Engineer: What is the target, and where is the site?

Analyst: It is an acyltransferase from a Gammaproteobacteria bacterium, possibly just one domain. The site spans helices and neighbouring loops. All structures and binding changes here are computational predictions, not measurements.

Engineer: The target sequence is: MQSLEGLKLGVDAERVLVGSSAENRAAALALVSQGKRFLHIYSRDLDHAIYDNPPFVEAVRKLALYSRYSQIRILVRNSEKIVSRGHGLVALAQQLSSFIQIRKPAPDHDGYNEAFLVVDKMGVLHRKLSDRYEGEVSFHAPEQAAVLVKFFDEVWELSEPDPQLRRLHI

The starting 80-residue minibinder is: QNELEELYQAILEIIMEIIDIIDDLEEELEEKHHHHGHHHHHHDDDEDIEEAIAALRAIIEALIDLMFALEYYMQQQQHQ

In silico complex, binder last:
């Protein structure tokens, strides 16, 4: 993967291919580090290799505390690995619960196998298969972002907090 | 442990107050551009507001770093 240095959220429409956990981790961090308002993460198990690291957790904290209008929503279909291993982003959500919510999709969506992260309804990191790392990132893909966010919101409206995550740190 | 959690929450409350100030200043900048088409104000006022916002965001960054340090210390206390 070529460097993401200099790509600006909301400006650079270039699509960059990613294919490893490290490349996805770098792309996620680069996108979120420029976020000012919205973060949507749709995942099967909140990928520890991509999202459970101090730089990413700190970038999300800064986004959450950027304004009183900041809103971070995370959908996680299967929390078993989070429960067994812990996860820094889940811990952060408990500390900043007025800015960060995590929910579990209703079973109606068990056939959806993609994973994505959308920043400010403009930047997109998207994998067509959540159990693989092949995907793409763009810092300016508002049409793709709108499609993904609309789907995310439909799942969100039928979702509920995951009881397995409520007392993880007690 | 309870004192450290109270300090963490106090820092968060301070950050949230600073965020509200920044948001109000940003709304003031936007309001000036929409309501003052007849230019009763100098550009110097906009620069002062933008400098204040930048300084407040730097303070927020420092407070976030402090929250991270507190989290690390609180985790060490639980292992003790």
């Amino acid at each position: 993967m070529q460097s993401l240095e200099g790509l600006k959220l909301g400006v650079d429409a270039e699509r960059v291919l990613v294919g490893s956990s490290a490349e996805n981790r770098a792309a996620a961090l680069a996108l979120v580090s420029q976020g000012k308002r919205f973060l949507h993460i749709y995942s099967r198990d909140l990928d520890h290799a991509i999202y459970d690291n101090p730089p990413f957790v700190e970038a999300v904290r800064k986004l959450a505390l950027y304004s009183r209008y900041s809103q971070i929503r995370i959908l996680v279909r299967n929390s078993e690995k989070i429960v067994s291993r812990g996860h820094g982003l889940v811990a952060l959500a408990q500390q900043l619960s007025s800015f960060i919510q995590i929910r579990k999709p209703a079973p109606d969506h068990d056939g959806y196998n993609e994973a994505f992260l959308v920043v400010d309804k403009m930047g997109v990191l998207h994998r067509k298969l959540s159990d693989r790392y092949e995907g793409e990132v763009s810092f300016h893909a508002p049409e793709q972002a709108a499609v993904l966010v609309k789907f995310f919101d439909e799942v969100w409206e039928l979702s509920e907090p995951d009881p397995q995550l409520r007392r993880l740190h007690i | 442990q309870n004192e450290l959690e109270e300090l963490y929450q106090a820092i968060l409350e301070i950050i949230m107050e600073i965020i509200d100030i920044i948001d109000d200043l940003e709304e003031e900048l936007e309001e000036k551009h929409h309501h003052h088409g007849h230019h009763h104000h100098h550009h110097d006022d906009d620069e002062d507001i933008e400098e204040a916002i930048a300084a407040l965001r730097a303070i927020i960054e420092a407070l976030i770093d402090l929250m991270f340090a507190l989290e690390y210390y609180m985790q060490q206390q639980q292992h003790q």

What's the verdict on the binder mutations Ile19Phe, Asp24Ser and Glu71Asp?

Analyst: Unfavourable, with weaker predicted binding. On the first helix, Phe19 adds contact with target Tyr66, but Ser24 gives up a salt bridge to target Arg68, and binder Leu12 and Ile15 leave target Leu65. On the second, Asp71 retains the bridge to target Arg61. Those losses may outweigh the gain.

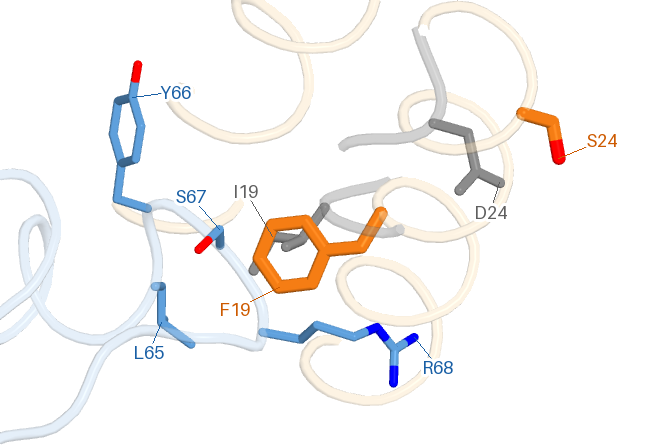
Ile19Phe and Asp24Ser near Leu65, Tyr66, Ser67 and Arg68, with old side chains gray, new ones orange and target residues blue. Dashes in these pictures mark polar contacts in a single prediction; the text follows the consensus of the predictions, so the two can differ.

Engineer: I can only afford improvements. Does Arg57Val qualify?

Analyst: It doesn't; predicted binding falls sharply, and the binder has no reliable placement. Arg57, on the second helix, lies against target Tyr66 and hydrogen-bonds to its backbone. Valine lacks both the reach and the side-chain donor, probably removing an anchor.

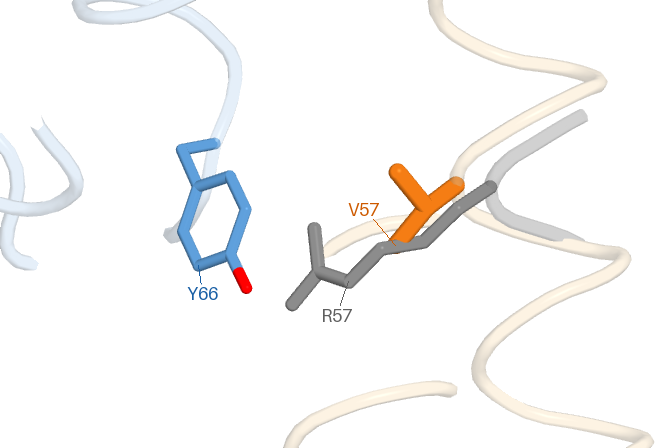
Arg57Val laid onto the earlier pose, beside target Tyr66.

Engineer: Good or bad for binding: Phe68Val?

Analyst: Good, by prediction, and it enters the working design. Phenylalanine rests against target Glu58, whereas valine meets target Arg61. A smaller group may fit better between these charged helical residues.

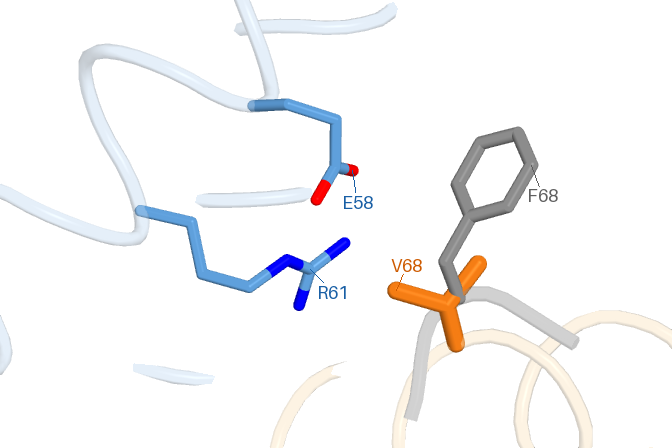
Phe68Val near target Glu58 and Arg61.

Engineer: Is Glu71Ser likely to reinforce the interaction?

Analyst: No, it is likely left as is, so we retain Glu71. A hydrogen bond to target Gln95 replaces the salt bridge to target Arg61, apparently an even trade.

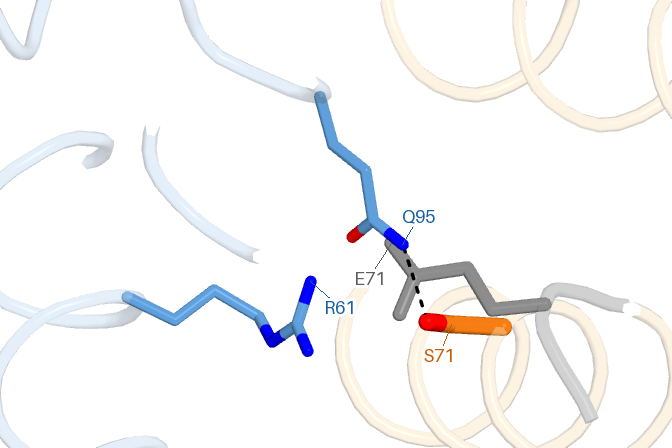
Glu71Ser with target Arg61 and Gln95.

Engineer: What's the verdict on His36Arg?

Analyst: Neutral. Predicted binding is essentially unchanged, and we leave it out. Neither side chain at this first-helix position engages the target.

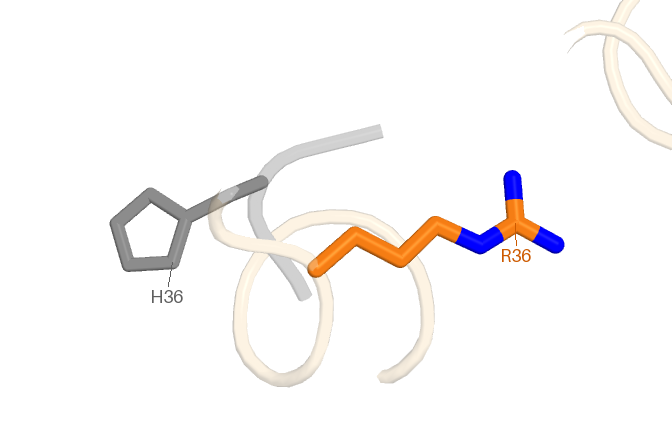
His36Arg, with no target residue close enough to draw.

Engineer: Do Met16Lys, Asp23Gln, Glu26Ala and Glu71Asp qualify as an improvement?

Analyst: They don't; predicted binding drops steeply, leaving the pose uncertain. In the working design, Met16 touches target Phe99, Glu26 grazes target Tyr66, and Asp23 and Glu71 pair with target Arg68 and Arg61 respectively. Neutralising Asp23 is a plausible cause, though it isn't isolated.

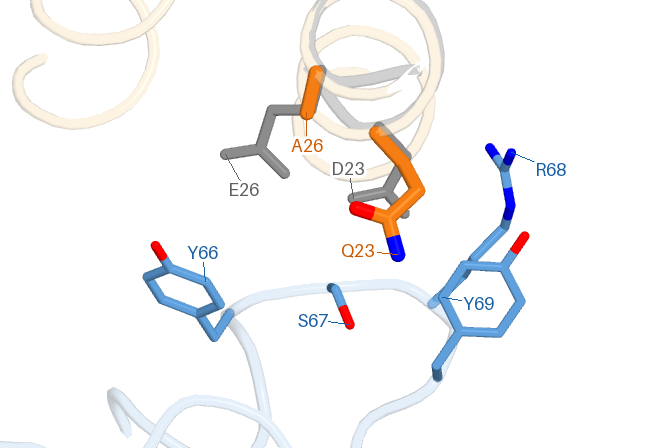
Asp23Gln and Glu26Ala laid onto the earlier pose, near target Tyr66, Ser67, Arg68 and Tyr69.

Engineer: Good or bad: Ile64Thr?

Analyst: Bad, in the model. Ile64, on the second helix, nestles against target Arg61, Lys62 and Leu65; threonine reaches only Arg61. Being smaller and more polar, it presumably covers that leucine and the long side-chain stems poorly.

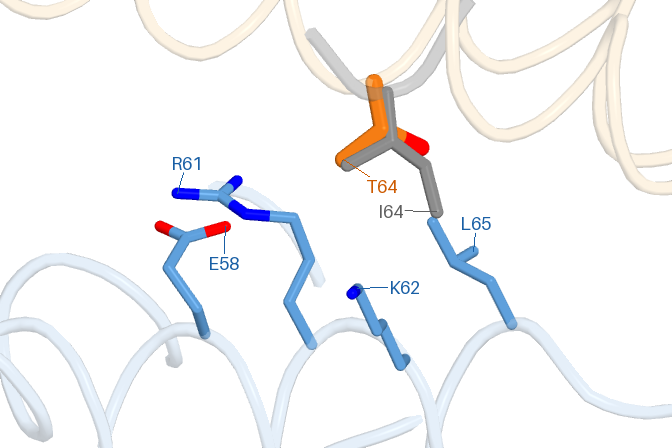
Ile64Thr among target Glu58, Arg61, Lys62 and Leu65.

Engineer: Are Ile19Leu, Asp24Asn, Glu26Gln and Ile64Val likely to strengthen the interaction?

Analyst: No, they likely undermine it. Gln26 gains a hydrogen bond to target Tyr66, but Leu19 loses target Leu65, Val64 keeps only that leucine, and uncharged Asn24 releases target Arg68. The binder shifts, breaking other hydrogen bonds to Arg68, so the cost may be shared.

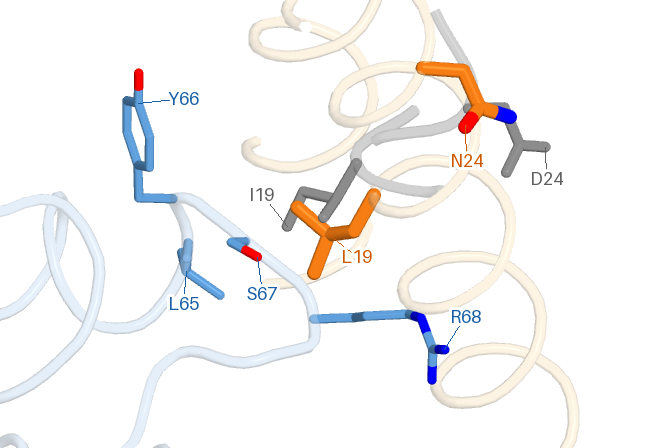
Ile19Leu and Asp24Asn near target Leu65, Tyr66, Ser67 and Arg68.

Engineer: What's the verdict on Ile15Val, Met16Lys, Glu17Gln and Ile60Val?

Analyst: Favourable: predicted binding improves, and all four join the working design. Lys16 preserves methionine's contact with target Phe99 and adds a hydrogen bond to target Ser98. Val15 still meets target Leu65, Val60 now brushes it, and position 17 stays unengaged. Lysine's greasy stem and polar tip could explain the gain, but the credit belongs to the set.

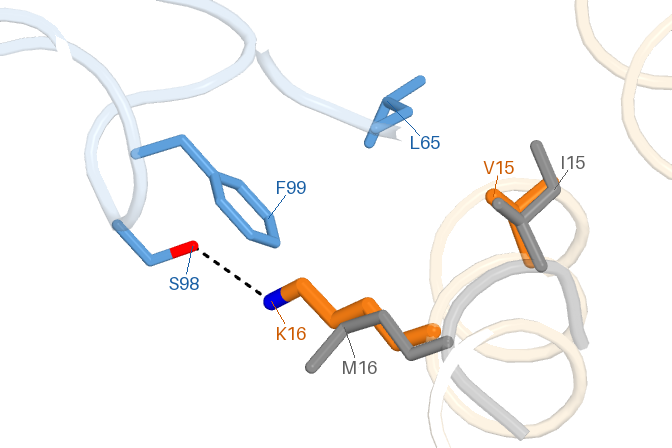
Met16Lys and Ile15Val with target Leu65, Ser98 and Phe99.

Engineer: Does Asp44Pro earn a place?

Analyst: It doesn't; predicted binding is flat. Proline can disrupt helices, but this second-helix position lies away from the target before and after.

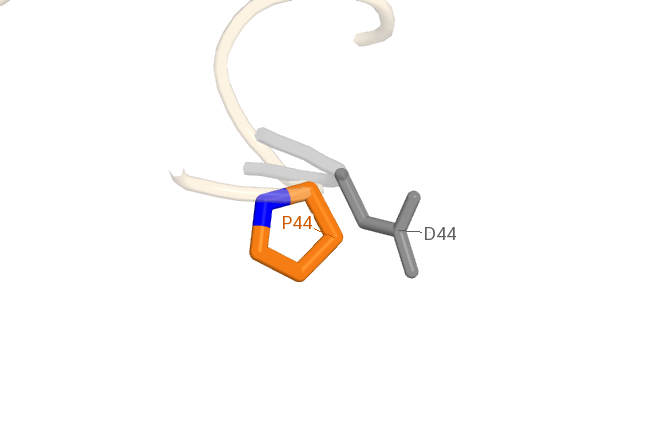
Asp44Pro, with no target residue within drawing range.

Engineer: Good or bad: Glu5Gln, Asp20Gly, Asp23Glu and Glu71Ala?

Analyst: Very bad, by prediction. Gly20 forfeits a salt bridge to target Arg68, Ala71 forfeits one to target Arg61, and Gln5 loses a faint contact with target Gln95. Glu23 maintains aspartate's interactions and adds a hydrogen bond to target Ser67. That seemingly cannot offset the lost charge pairs, and glycine may also loosen the helix.

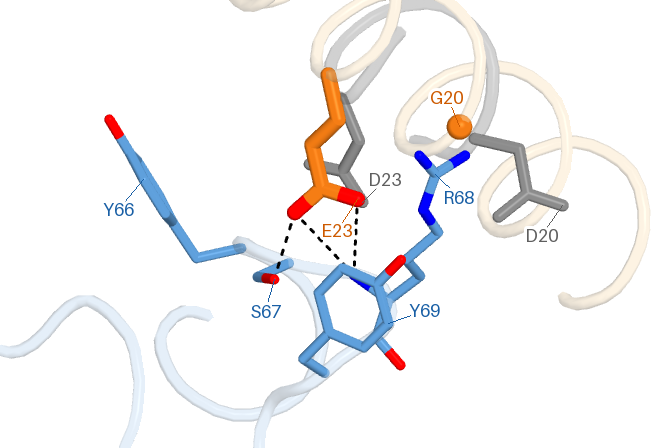
Asp23Glu and Asp20Gly beside target Tyr66, Ser67, Arg68 and Tyr69.

Engineer: Would Leu12Tyr, Lys16Glu and Ile64Val reinforce the interaction?

Analyst: No, they likely weaken it greatly. Tyr12 extends from target Leu96 to Leu65 and Phe99. However, Glu16 only skims target Ser98 and Phe99, and Val64 loses target Lys62 and Leu65. The larger ring apparently fails to compensate.

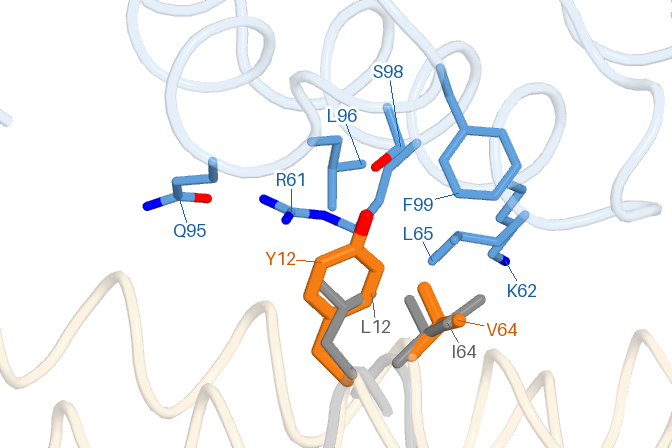
Leu12Tyr and Ile64Val near target Arg61, Lys62, Leu65, Leu96 and Phe99.

Engineer: What's the verdict on Asn2His, Glu61Ala and Gln78Ala?

Analyst: Neutral in the model, so the working design stands. Positions 2 and 78 never engage the target. Ala61 drops the salt bridge to target Lys62, suggesting that this pair contributes little.

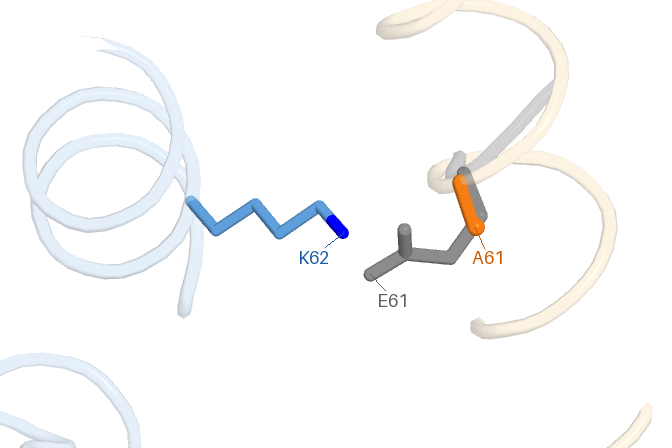
Glu61Ala beside target Lys62.

Engineer: Do Lys16Asn, Ile19Ala, Ile64Phe and Gln75Trp make the cut?

Analyst: They don't; predicted binding plunges, with no dependable pose. Gln75 has no partner to lose, but Lys16 and Ile19 both meet target Phe99, and Ile19 and Ile64 cover target Leu65. Shortening 16 and 19 while enlarging 64 may spoil that fit.

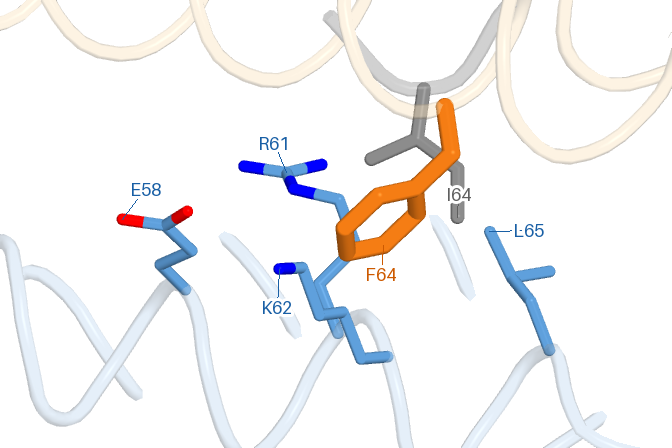
Ile64Phe near target Glu58, Arg61, Lys62 and Leu65.

Engineer: Good or bad: Glu5His, Tyr8Trp, Ile64Leu and Glu71Trp?

Analyst: Very bad, as modelled. His5 leaves target Gln95, Trp8 stays against it, and Leu64 keeps isoleucine's partners. Trp71 swaps the bridge to target Arg61 for contact with Gln95, while binder Lys16 loses its bond to target Ser98. Crowding by the tryptophans is possible, but the contacts don't fully explain so large a drop.

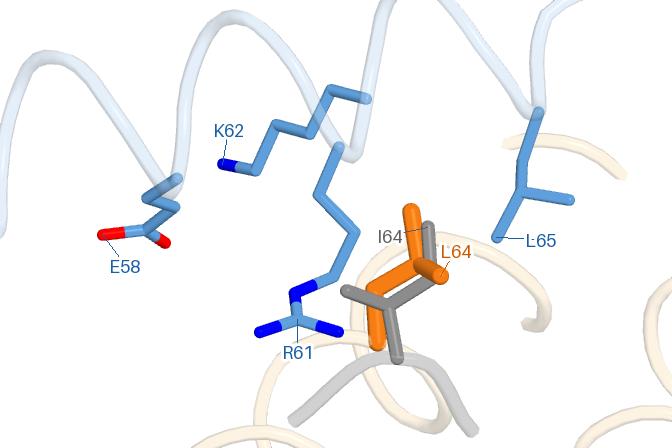
Ile64Leu among target Glu58, Arg61, Lys62 and Leu65.

Engineer: Are Ile19Thr, Glu27Asp and Glu61Tyr likely to reinforce binding?

Analyst: No, they likely undermine it severely, and the model cannot place the binder with confidence. Threonine offers less nonpolar surface where Ile19 meets target Leu65, Ser67 and Phe99. Aspartate may fall short of Glu27's partners, target Arg68 and Tyr69, while tyrosine cannot form Glu61's salt bridge to target Lys62. Any of these could contribute.

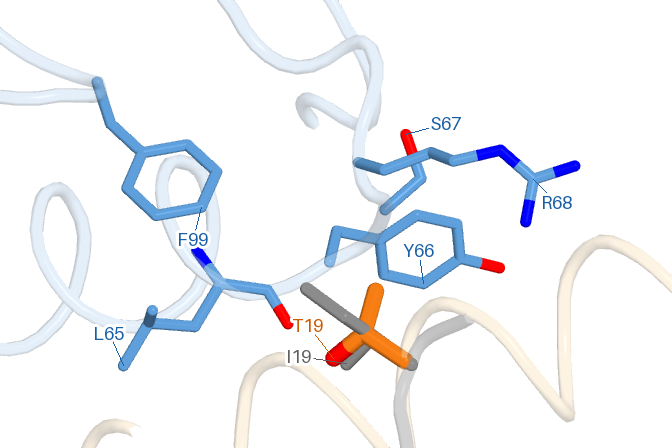
Ile19Thr laid onto the earlier pose, near target Leu65, Ser67, Arg68 and Phe99.

Engineer: What's the verdict on His36Arg, Val68Ala and Glu71Ser?

Analyst: Favourable: predicted binding improves, and all three are carried forward. Arg36 remains distant, Ala68 eases away from target Arg61, and Ser71 trades the Arg61 bridge for a hydrogen bond to target Gln95. Binder Tyr8 also bonds to Gln95, binder Met67 reaches target Leu65, and a likely repulsion between binder Asp65 and target Glu58 disappears. His36Arg and Glu71Ser are each neutral alone in an earlier background, so Ala68 or the combination may be responsible.

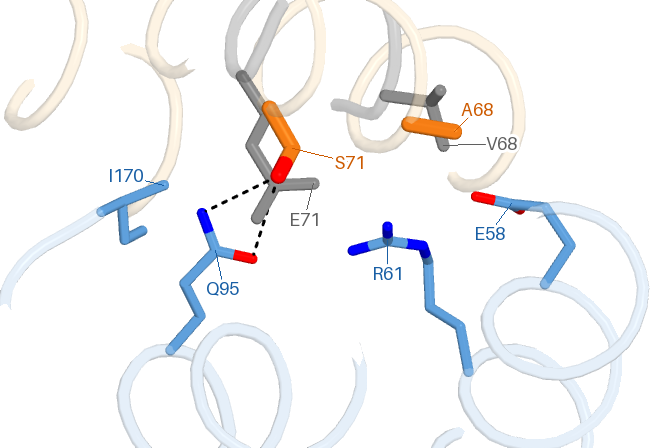
Glu71Ser and Val68Ala near target Glu58, Arg61, Gln95 and Ile170.

Engineer: Which design is best overall?

Analyst: That last one, predicted to bind far better than the start, with a confidently modelled interface. It carries Ile15Val, Met16Lys, Glu17Gln, His36Arg, Ile60Val, Phe68Ala and Glu71Ser.

Its sequence is: QNELEELYQAILEIVKQIIDIIDDLEEELEEKHHHRGHHHHHHDDDEDIEEAIAALRAIVEALIDLMAALSYYMQQQQHQ

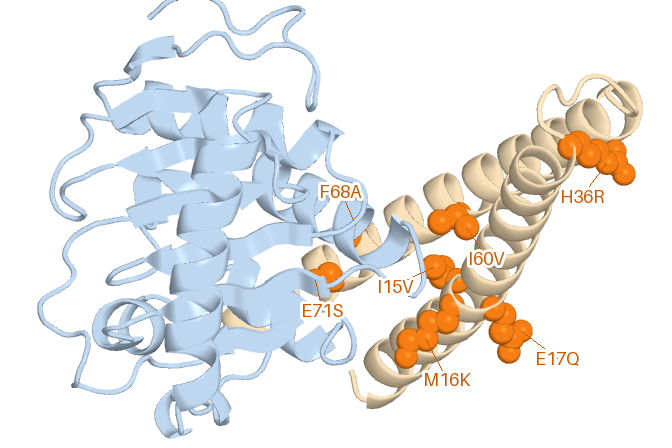
The whole final complex, target pale blue and binder pale orange, with side chains that differ from the start as orange spheres.

Engineer: So what does this target want from a binder?

Analyst: The predictions favour nonpolar cover for target Leu65 from binder Val15, Ile19, Ile64 and Met67, with Leu12 against target Leu96. Binder Asp20, Asp23, Asp24 and Glu27 supply acids around target Arg68. Hydrogen bonds run from binder Arg57 to the target's Tyr66 backbone, from Lys16 to target Ser98, and from Tyr8 and Ser71 to target Gln95. Binder position 68 prefers a small side chain.

The clearest things to avoid, from single mutations, are valine at binder position 57 and threonine at 64. Replacing Ile19, removing acids around target Arg68 and adding aromatic bulk at the interface also accompany weaker predicted binding, though only in combinations.